# Nanobody variants against the ribonuclease VapC

Target, bacterial ribonuclease VapC: MIHLDTSFLIGALARGSPEDRKLREWLGASEHLGMSAIAWAEFLCGPIDKSVLKLATGIIRRRSSFAEEQAIIAARLFNESGRQRGTFVDCMIAATALSEGALIATSNVSDFRRFEPFGLKMAPC

Starting nanobody (numbered sequentially): QLQLVESGGGLVQAGGSMRLSCAASRNVYSYTVGWHRQAPGKQRELVAKILISETYYADSVKGRFTISRDNTKNTVYLQMNSLKVEDTAVYYCAASRPRRTGEYWGQGTQVTVSS

The two are predicted to dock like this:
């Protein structure tokens, strides 16, 4: 399973982008695509019109819950990666992927690379 | 590392037109991309910004300036029409992620409007 972060999903909606091409490749290969409910909420906070929302909903078949298990992992990631202000959203997204053994796909690789020592794996982009 | 490079600045007569370009090193569709300007002796001010399809313009440029993008070139444009001497400034491109920290800035391009 591959979890998309918000930057990757929005980037993929730009036709012809590297993210669009990679997403089409995964769909063609029948890859299982998911997203943290946190990243999904972040996506919905943008200026998303109904046609884009319908497309994204059809592409992302699983929107994974953030419950106590994910909260514990997210807190560990935050505390052990330096407690940097403004990183907790990324900790929550990474924790959700970790809890499901999923790869993460992001346009902001450096923001998630800090979680690799904790078992986070990047999708090939 | 997102890199932004502005181009298209120069000298133009009042009433003229000019288009600025902000070339990004990768896809910026998920970023808020904005044009800022700083006139001599003044603070830097936001001129226009775009996120996905949503745009904003400062009152001083509404109806004269248009922000747009070409996602195939990772480029954001500022079309400046009916230019005034007061529009003379260094124009900067900036990008940020919504509700996240950190901004990326270009080095700026000079726009000079002569009477």

All structures and binding effects were model predictions, and experiments might show otherwise.

## 1. Ile52Trp and Arg97Met

This pair was predicted to diminish binding sharply. In the starting nanobody, Ile52 (CDR2) lay against target Ile10 and Pro47, and Arg97 (CDR3) formed a salt bridge with target Asp111. The variant could not be placed reliably, and neither mutation could be blamed alone.

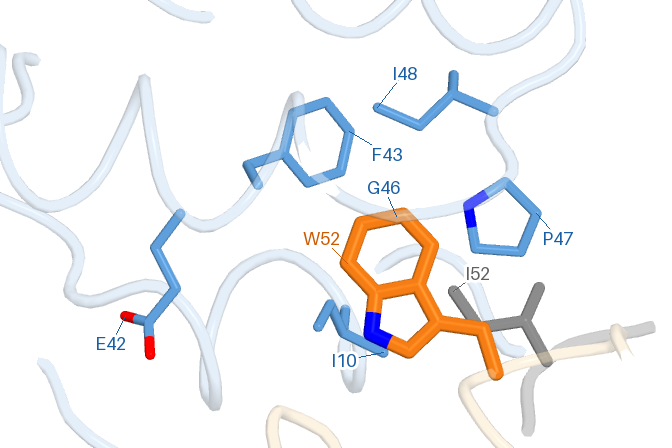
Ile52Trp near target Ile10 and Pro47, with the old side chain gray, the new one orange and target residues blue. The close-ups each come from a single predicted structure, whose polar contacts are dashed; some don't hold up in repeat predictions, and the text doesn't count them.

## 2. Ile52Leu

Ile52Leu greatly diminished predicted binding, leaving no dependable bound model. Because leucine is similarly hydrophobic, the fit against target Ile10 and Pro47 probably depended on side-chain shape.

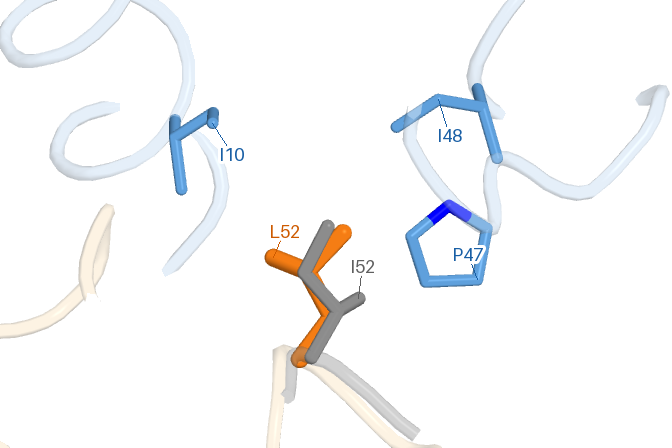
Ile52Leu beside target Ile10, Pro47 and Ile48.

## 3. Glu103Tyr

Glu103Tyr was predicted to boost binding and entered the parent sequence. Neither side chain at this CDR3 position touched the target consistently, so direct contacts did not explain the gain.

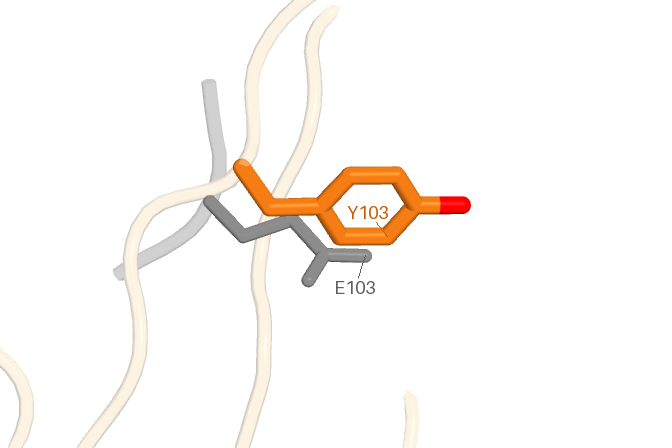
Glu103Tyr, with no target residue near enough to draw.

## 4. Asn27Val

Predicted binding fell steeply with Asn27Val. In CDR1, Asn27 had hydrogen-bonded to target Glu19 and the backbone of target Gly11. Valine's side chain cannot form such bonds, which may explain why no convincing complex emerged.

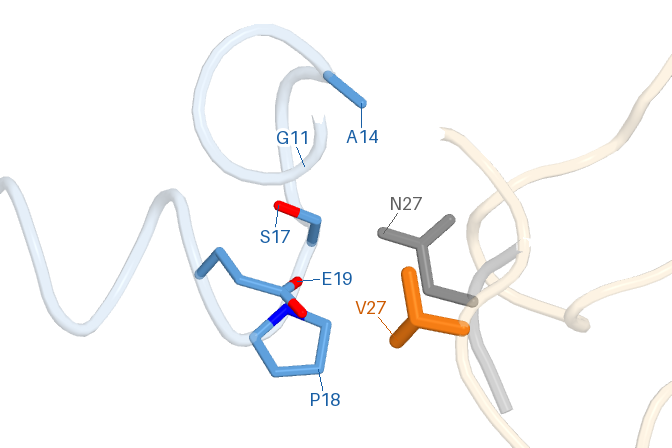
Asn27Val near target Gly11 and Glu19.

## 5. Asn27Tyr and Tyr31Glu

Together, these mutations were predicted to diminish binding severely. They replaced CDR1 side chains hydrogen-bonded to the target, Asn27 to Gly11 and Glu19, and Tyr31 to Asn108. The variant's placement was too uncertain to assign new contacts.

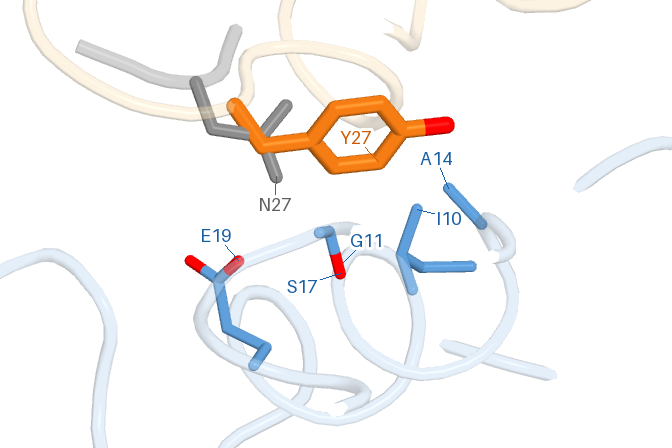
Asn27Tyr near target Gly11, Ala14 and Glu19.

## 6. Thr101Tyr

Thr101Tyr left predicted binding essentially unchanged and was not retained. The CDR3 threonine had only grazed target Arg85 and Gly86, whereas tyrosine rested against Arg85. Binder Arg99 gained a salt bridge to target Glu42, but binder Tyr31 and Arg97 lost their links to target Asn108 and Asp90, respectively, so the changes may have cancelled.

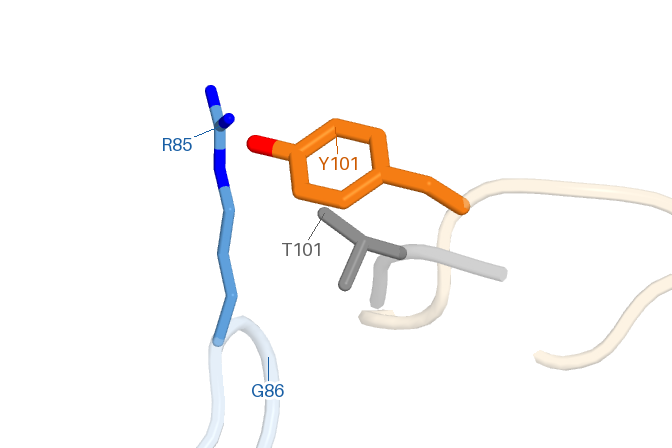
Thr101Tyr beside target Arg85 and Gly86.

## 7. Asn27Arg

Asn27Arg strongly diminished computed binding, and the bound arrangement became unreliable. Arginine can donate hydrogen bonds and might pair with target Glu19, but it was perhaps too long for the site asparagine occupied beside target Gly11.

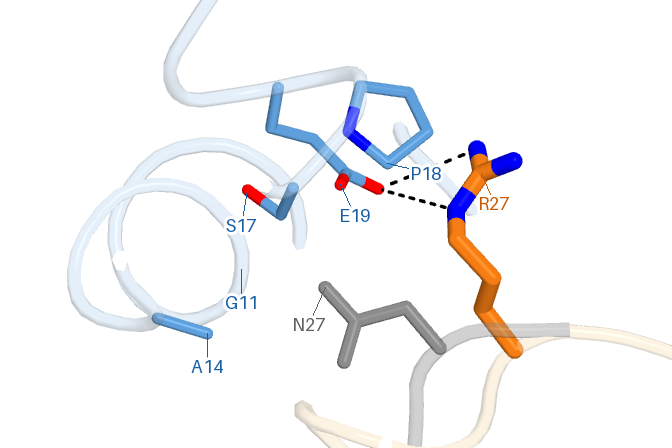
Asn27Arg near target Gly11, Ser17 and Glu19.

## 8. Tyr29Thr, Ser30Thr, Tyr31Phe and Arg100Trp

This combination was predicted to diminish binding greatly. The original CDR1 residues had contacted a target surface including Ser7, Ile10, Leu13 and Asn108, while binder Arg100 formed salt bridges with target Glu42 and Asp90. No credible complex was obtained, and the individual effects could not be separated.

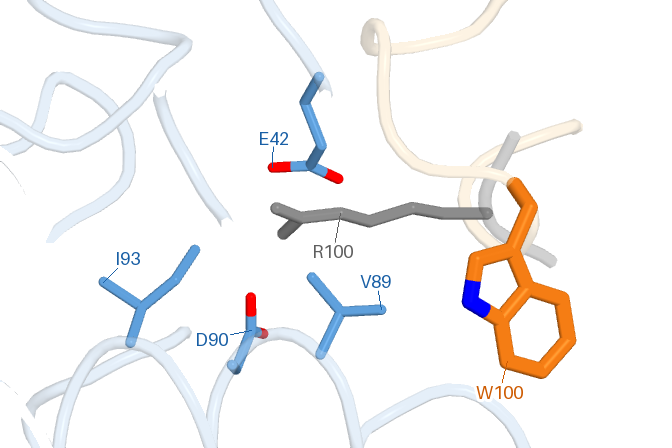
Arg100Trp near target Glu42, Val89 and Asp90.

## 9. Asn27Ser and Arg97Glu

A large drop in predicted binding followed these mutations, with no trustworthy placement. Serine shortened the side chain that had reached target Gly11 and Glu19. Glutamate reversed the charge of binder Arg97, which paired with target Asp90 and Asp111 in the parent sequence. Poor reach, repulsion or both could have contributed.

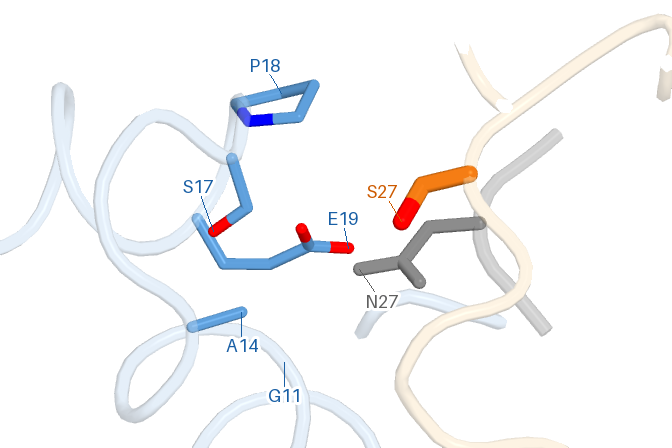
Asn27Ser near target Gly11 and Glu19.

## 10. Tyr29Arg

Tyr29Arg was predicted to diminish binding markedly. The CDR1 tyrosine had covered target Ile10, Leu13 and Ala14, and the variant lacked a well-defined binding mode. A charged group plausibly suited this nonpolar patch poorly, at least in the orientation of this parent sequence.

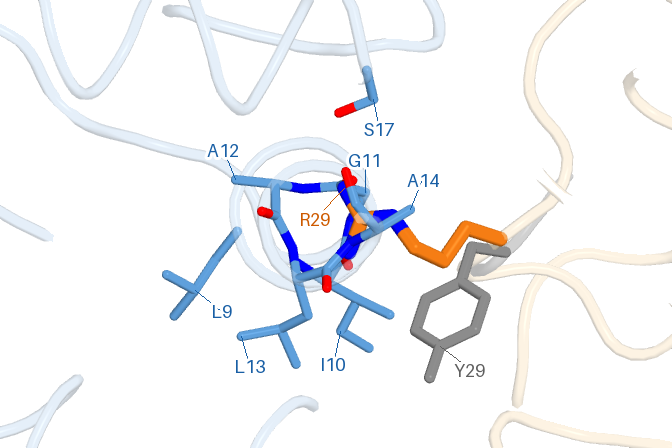
Tyr29Arg, overlaid on the earlier design's pose, near target Ile10, Leu13 and Ala14.

## 11. Tyr29Asp, Ser30Asp, Leu51Asp and Arg97Ser

These mutations sharply diminished modelled binding and left the complex uncertain. Aspartates replaced residues lying on largely nonpolar target surface around Ile10 and Pro47, and serine removed the charge that had paired with target Asp90 and Asp111. The cost of burying acids and the loss of salt bridges were both plausible causes.

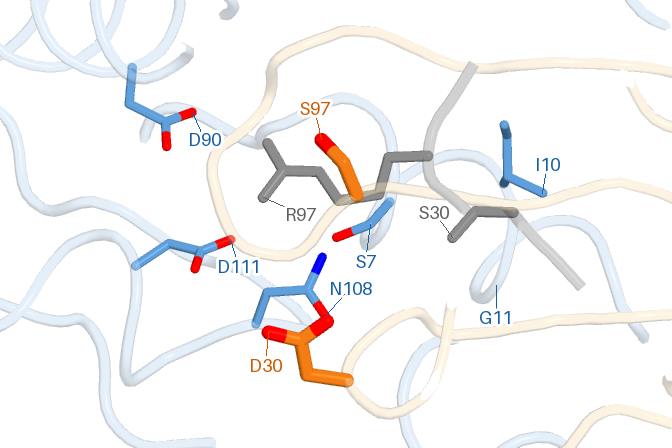
Arg97Ser and Ser30Asp with target Ser7, Ile10, Asp90 and Asp111.

## 12. Tyr31Ile

Binding was predicted to diminish greatly with Tyr31Ile, for which no reliable complex was found. Isoleucine lacks both the ring and the hydroxyl of tyrosine, so losing the hydrogen bond to target Asn108 may have been only part of the cost.

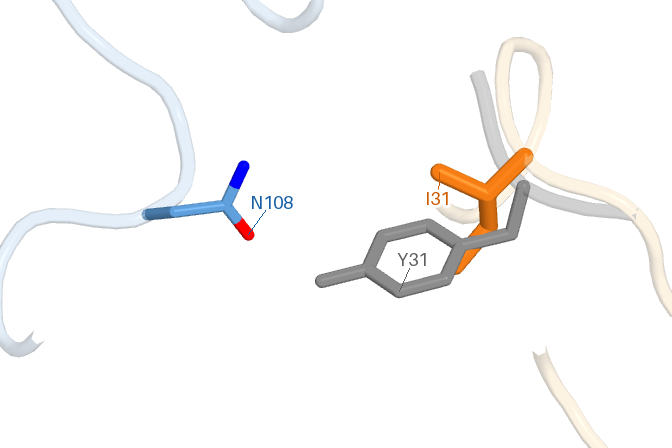
Tyr31Ile, overlaid on the earlier design's pose, near target Asn108.

## 13. Arg99Leu

Arg99Leu boosted predicted binding and was carried forward. Arginine had lain against target Cys45, whereas leucine also reached Ala41 and Glu42, suggesting a better fit along that helix. The nanobody shifted as well. Its Asn27 lost the hydrogen bonds to target Gly11 and Glu19, its Tyr29 gained one to Glu19, and its Arg26 exchanged a bond to target Asn108 for a salt bridge with target Asp111.

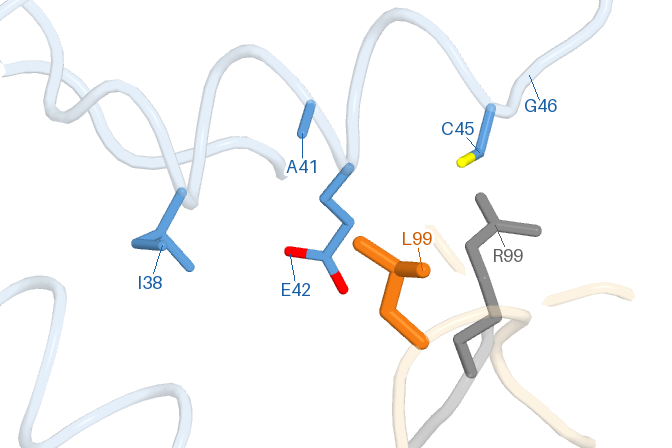
Arg99Leu beside target Ala41, Glu42 and Cys45.

## 14. Tyr29Arg, Ile52Met, Leu99Phe and Arg100Phe

Predicted binding stayed about level with this set, which was not adopted. Binder Arg29 now formed a salt bridge with target Glu19 and hydrogen bonds to target Ser7 and Ser107, possibly explaining why it was tolerated here, unlike in variant 10. Met52 additionally reached target Ile48, and Phe99 gained target Ile38 and Val89 while leaving Cys45. Phe100 touched target Gly86 but gave up the salt bridges to Glu42 and Asp90, a loss perhaps offset by binder Arg97 pairing with Glu42.

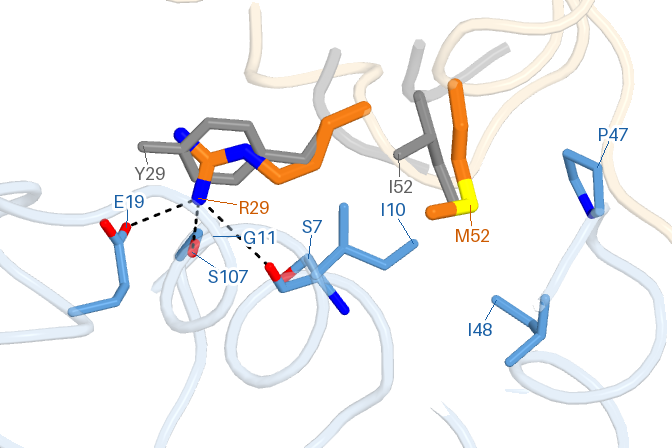
Tyr29Arg and Ile52Met with target Ile10, Glu19, Pro47 and Ile48.

## 15. Pro98Phe

Pro98Phe was predicted to boost binding and joined the parent sequence. Proline had contacted target Cys45, and the larger ring also covered Gly46, where the absence of a side chain probably left room. The nanobody shifted again, restoring the hydrogen bonds from its Asn27 to target Gly11 and Glu19 and from its Arg26 to the target Ser107 backbone. Its Arg26 and Tyr29 gave up their links to target Asp111 and Glu19, respectively.

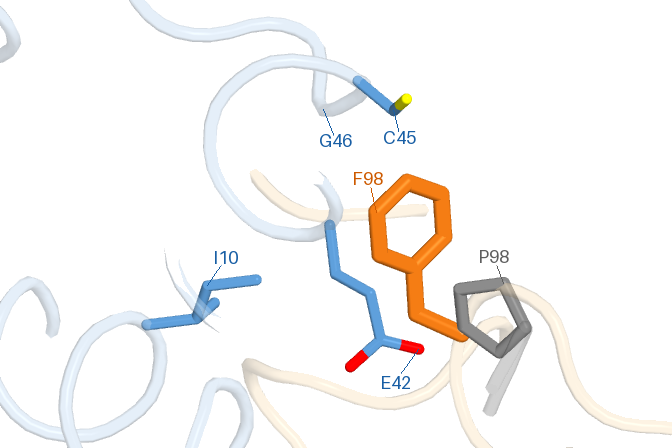
Pro98Phe near target Cys45 and Gly46, with the old binder overlaid on the new pose.

## 16. Leu51Phe and Ser53Arg

The two CDR2 mutations boosted computed binding, and both were kept. Phe51 maintained leucine's contact with target Pro47, a ring that often packs well with aromatics. Arg53 formed a salt bridge with target Asp49, where serine had made no lasting contact. Either could have produced the gain.

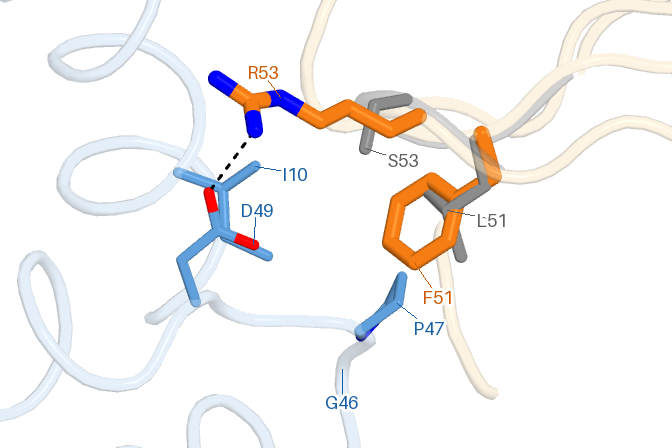
Leu51Phe and Ser53Arg near target Pro47 and Asp49.

## 17. Arg53Asp

Arg53Asp made no appreciable difference to predicted binding, so the parent sequence kept arginine. Aspartate lost the salt bridge to target Asp49 and found no other steady partner. That bridge therefore seemed dispensable, making Phe51 the likelier source of the preceding gain.

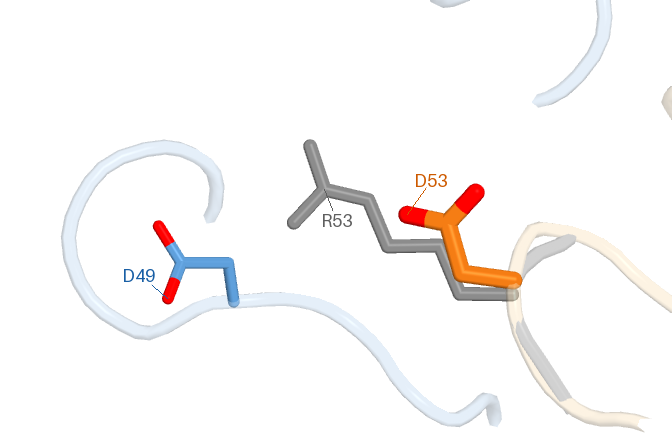
Arg53Asp near target Asp49.

## 18. Tyr29Met, Thr32Val, Arg53Asp and Gly102Arg

This variant was predicted to boost binding and became the parent sequence. Flexible, nonpolar Met29 preserved contact with target Ile10, Leu13 and Ala14 and added Gly11. Binder Val32 and Asp53 had no persistent target partner, and Arg102 only brushed target Asp111. Elsewhere, binder Phe51 reached target Ile10, and binder Arg26 regained its hydrogen bond to target Asn108. Better packing around Ile10 may have helped, but no mutation could be credited alone.

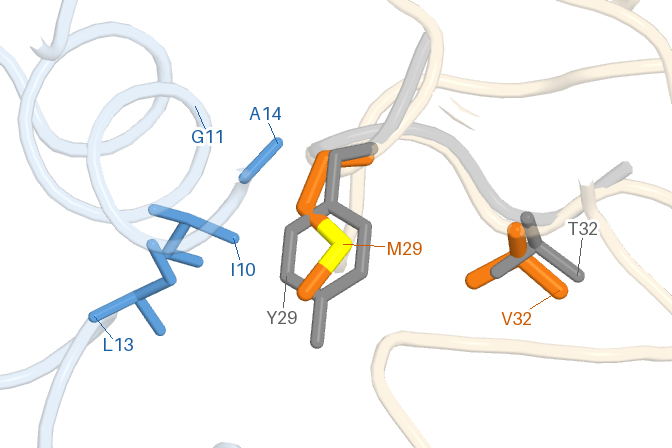
Tyr29Met and Thr32Val with target Ile10, Gly11, Leu13 and Ala14.

## 19. Phe98Asp

Phe98Asp was predicted to diminish binding heavily and was discarded. The ring had covered target Cys45 and Gly46, and its replacement yielded no dependable complex. Aspartate probably sacrificed that packing while bringing negative charge near target Glu42.

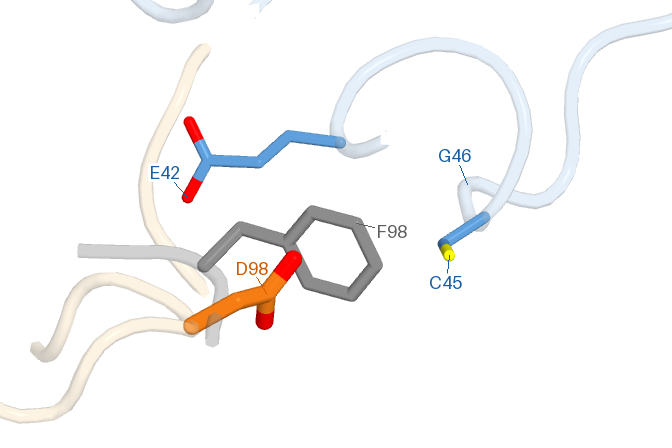
Phe98Asp, overlaid on the earlier design's pose, near target Glu42, Cys45 and Gly46.

## Final design and target preferences

Variant 18 was the best overall, with a confidently modelled interface and far better predicted binding than the starting nanobody. It carried Tyr29Met, Thr32Val, Leu51Phe, Ser53Asp, Pro98Phe, Arg99Leu, Gly102Arg and Glu103Tyr.

Final sequence: QLQLVESGGGLVQAGGSMRLSCAASRNVMSYVVGWHRQAPGKQRELVAKIFIDETYYADSVKGRFTISRDNTKNTVYLQMNSLKVEDTAVYYCAASRFLRTRYYWGQGTQVTVSS

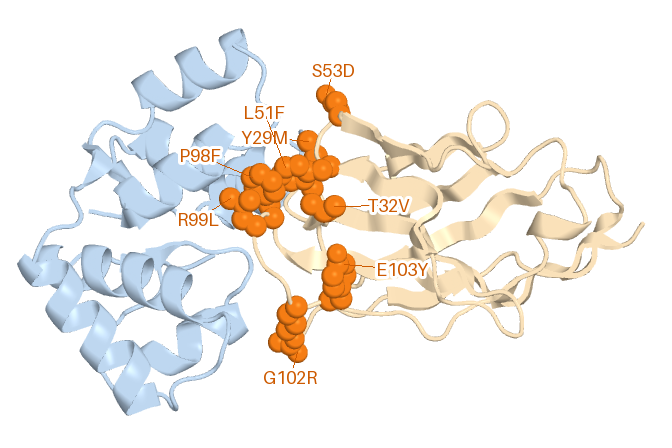
The final complex, with the target pale blue, the binder pale orange and side chains that differ from the start as orange spheres.

The predictions favored nonpolar coverage of two target patches, Ile10 to Ala14 and Cys45 to Pro47. Binder Met29 and the small Ser30 lay on the first, Phe98 and Leu99 on the second, and Phe51 and Ile52 spanned both. They also favored keeping the binder's polar contacts: Asn27 with target Gly11 and Glu19, Arg26 and Tyr31 with target Asn108, and Arg97 and Arg100 with target Glu42, Asp90 and Asp111. Support for these arginines was less direct, since none was mutated alone and one neutral combination lacked Arg100. Binder position 53 accepted either charge.

The predictions argued against replacing binder Asn27, putting isoleucine at 31 or leucine at 52, and introducing acidic side chains onto the nonpolar patches, most clearly at 98. Arginine at 29 was tolerated only alongside other changes, in a model where it reached target Glu19.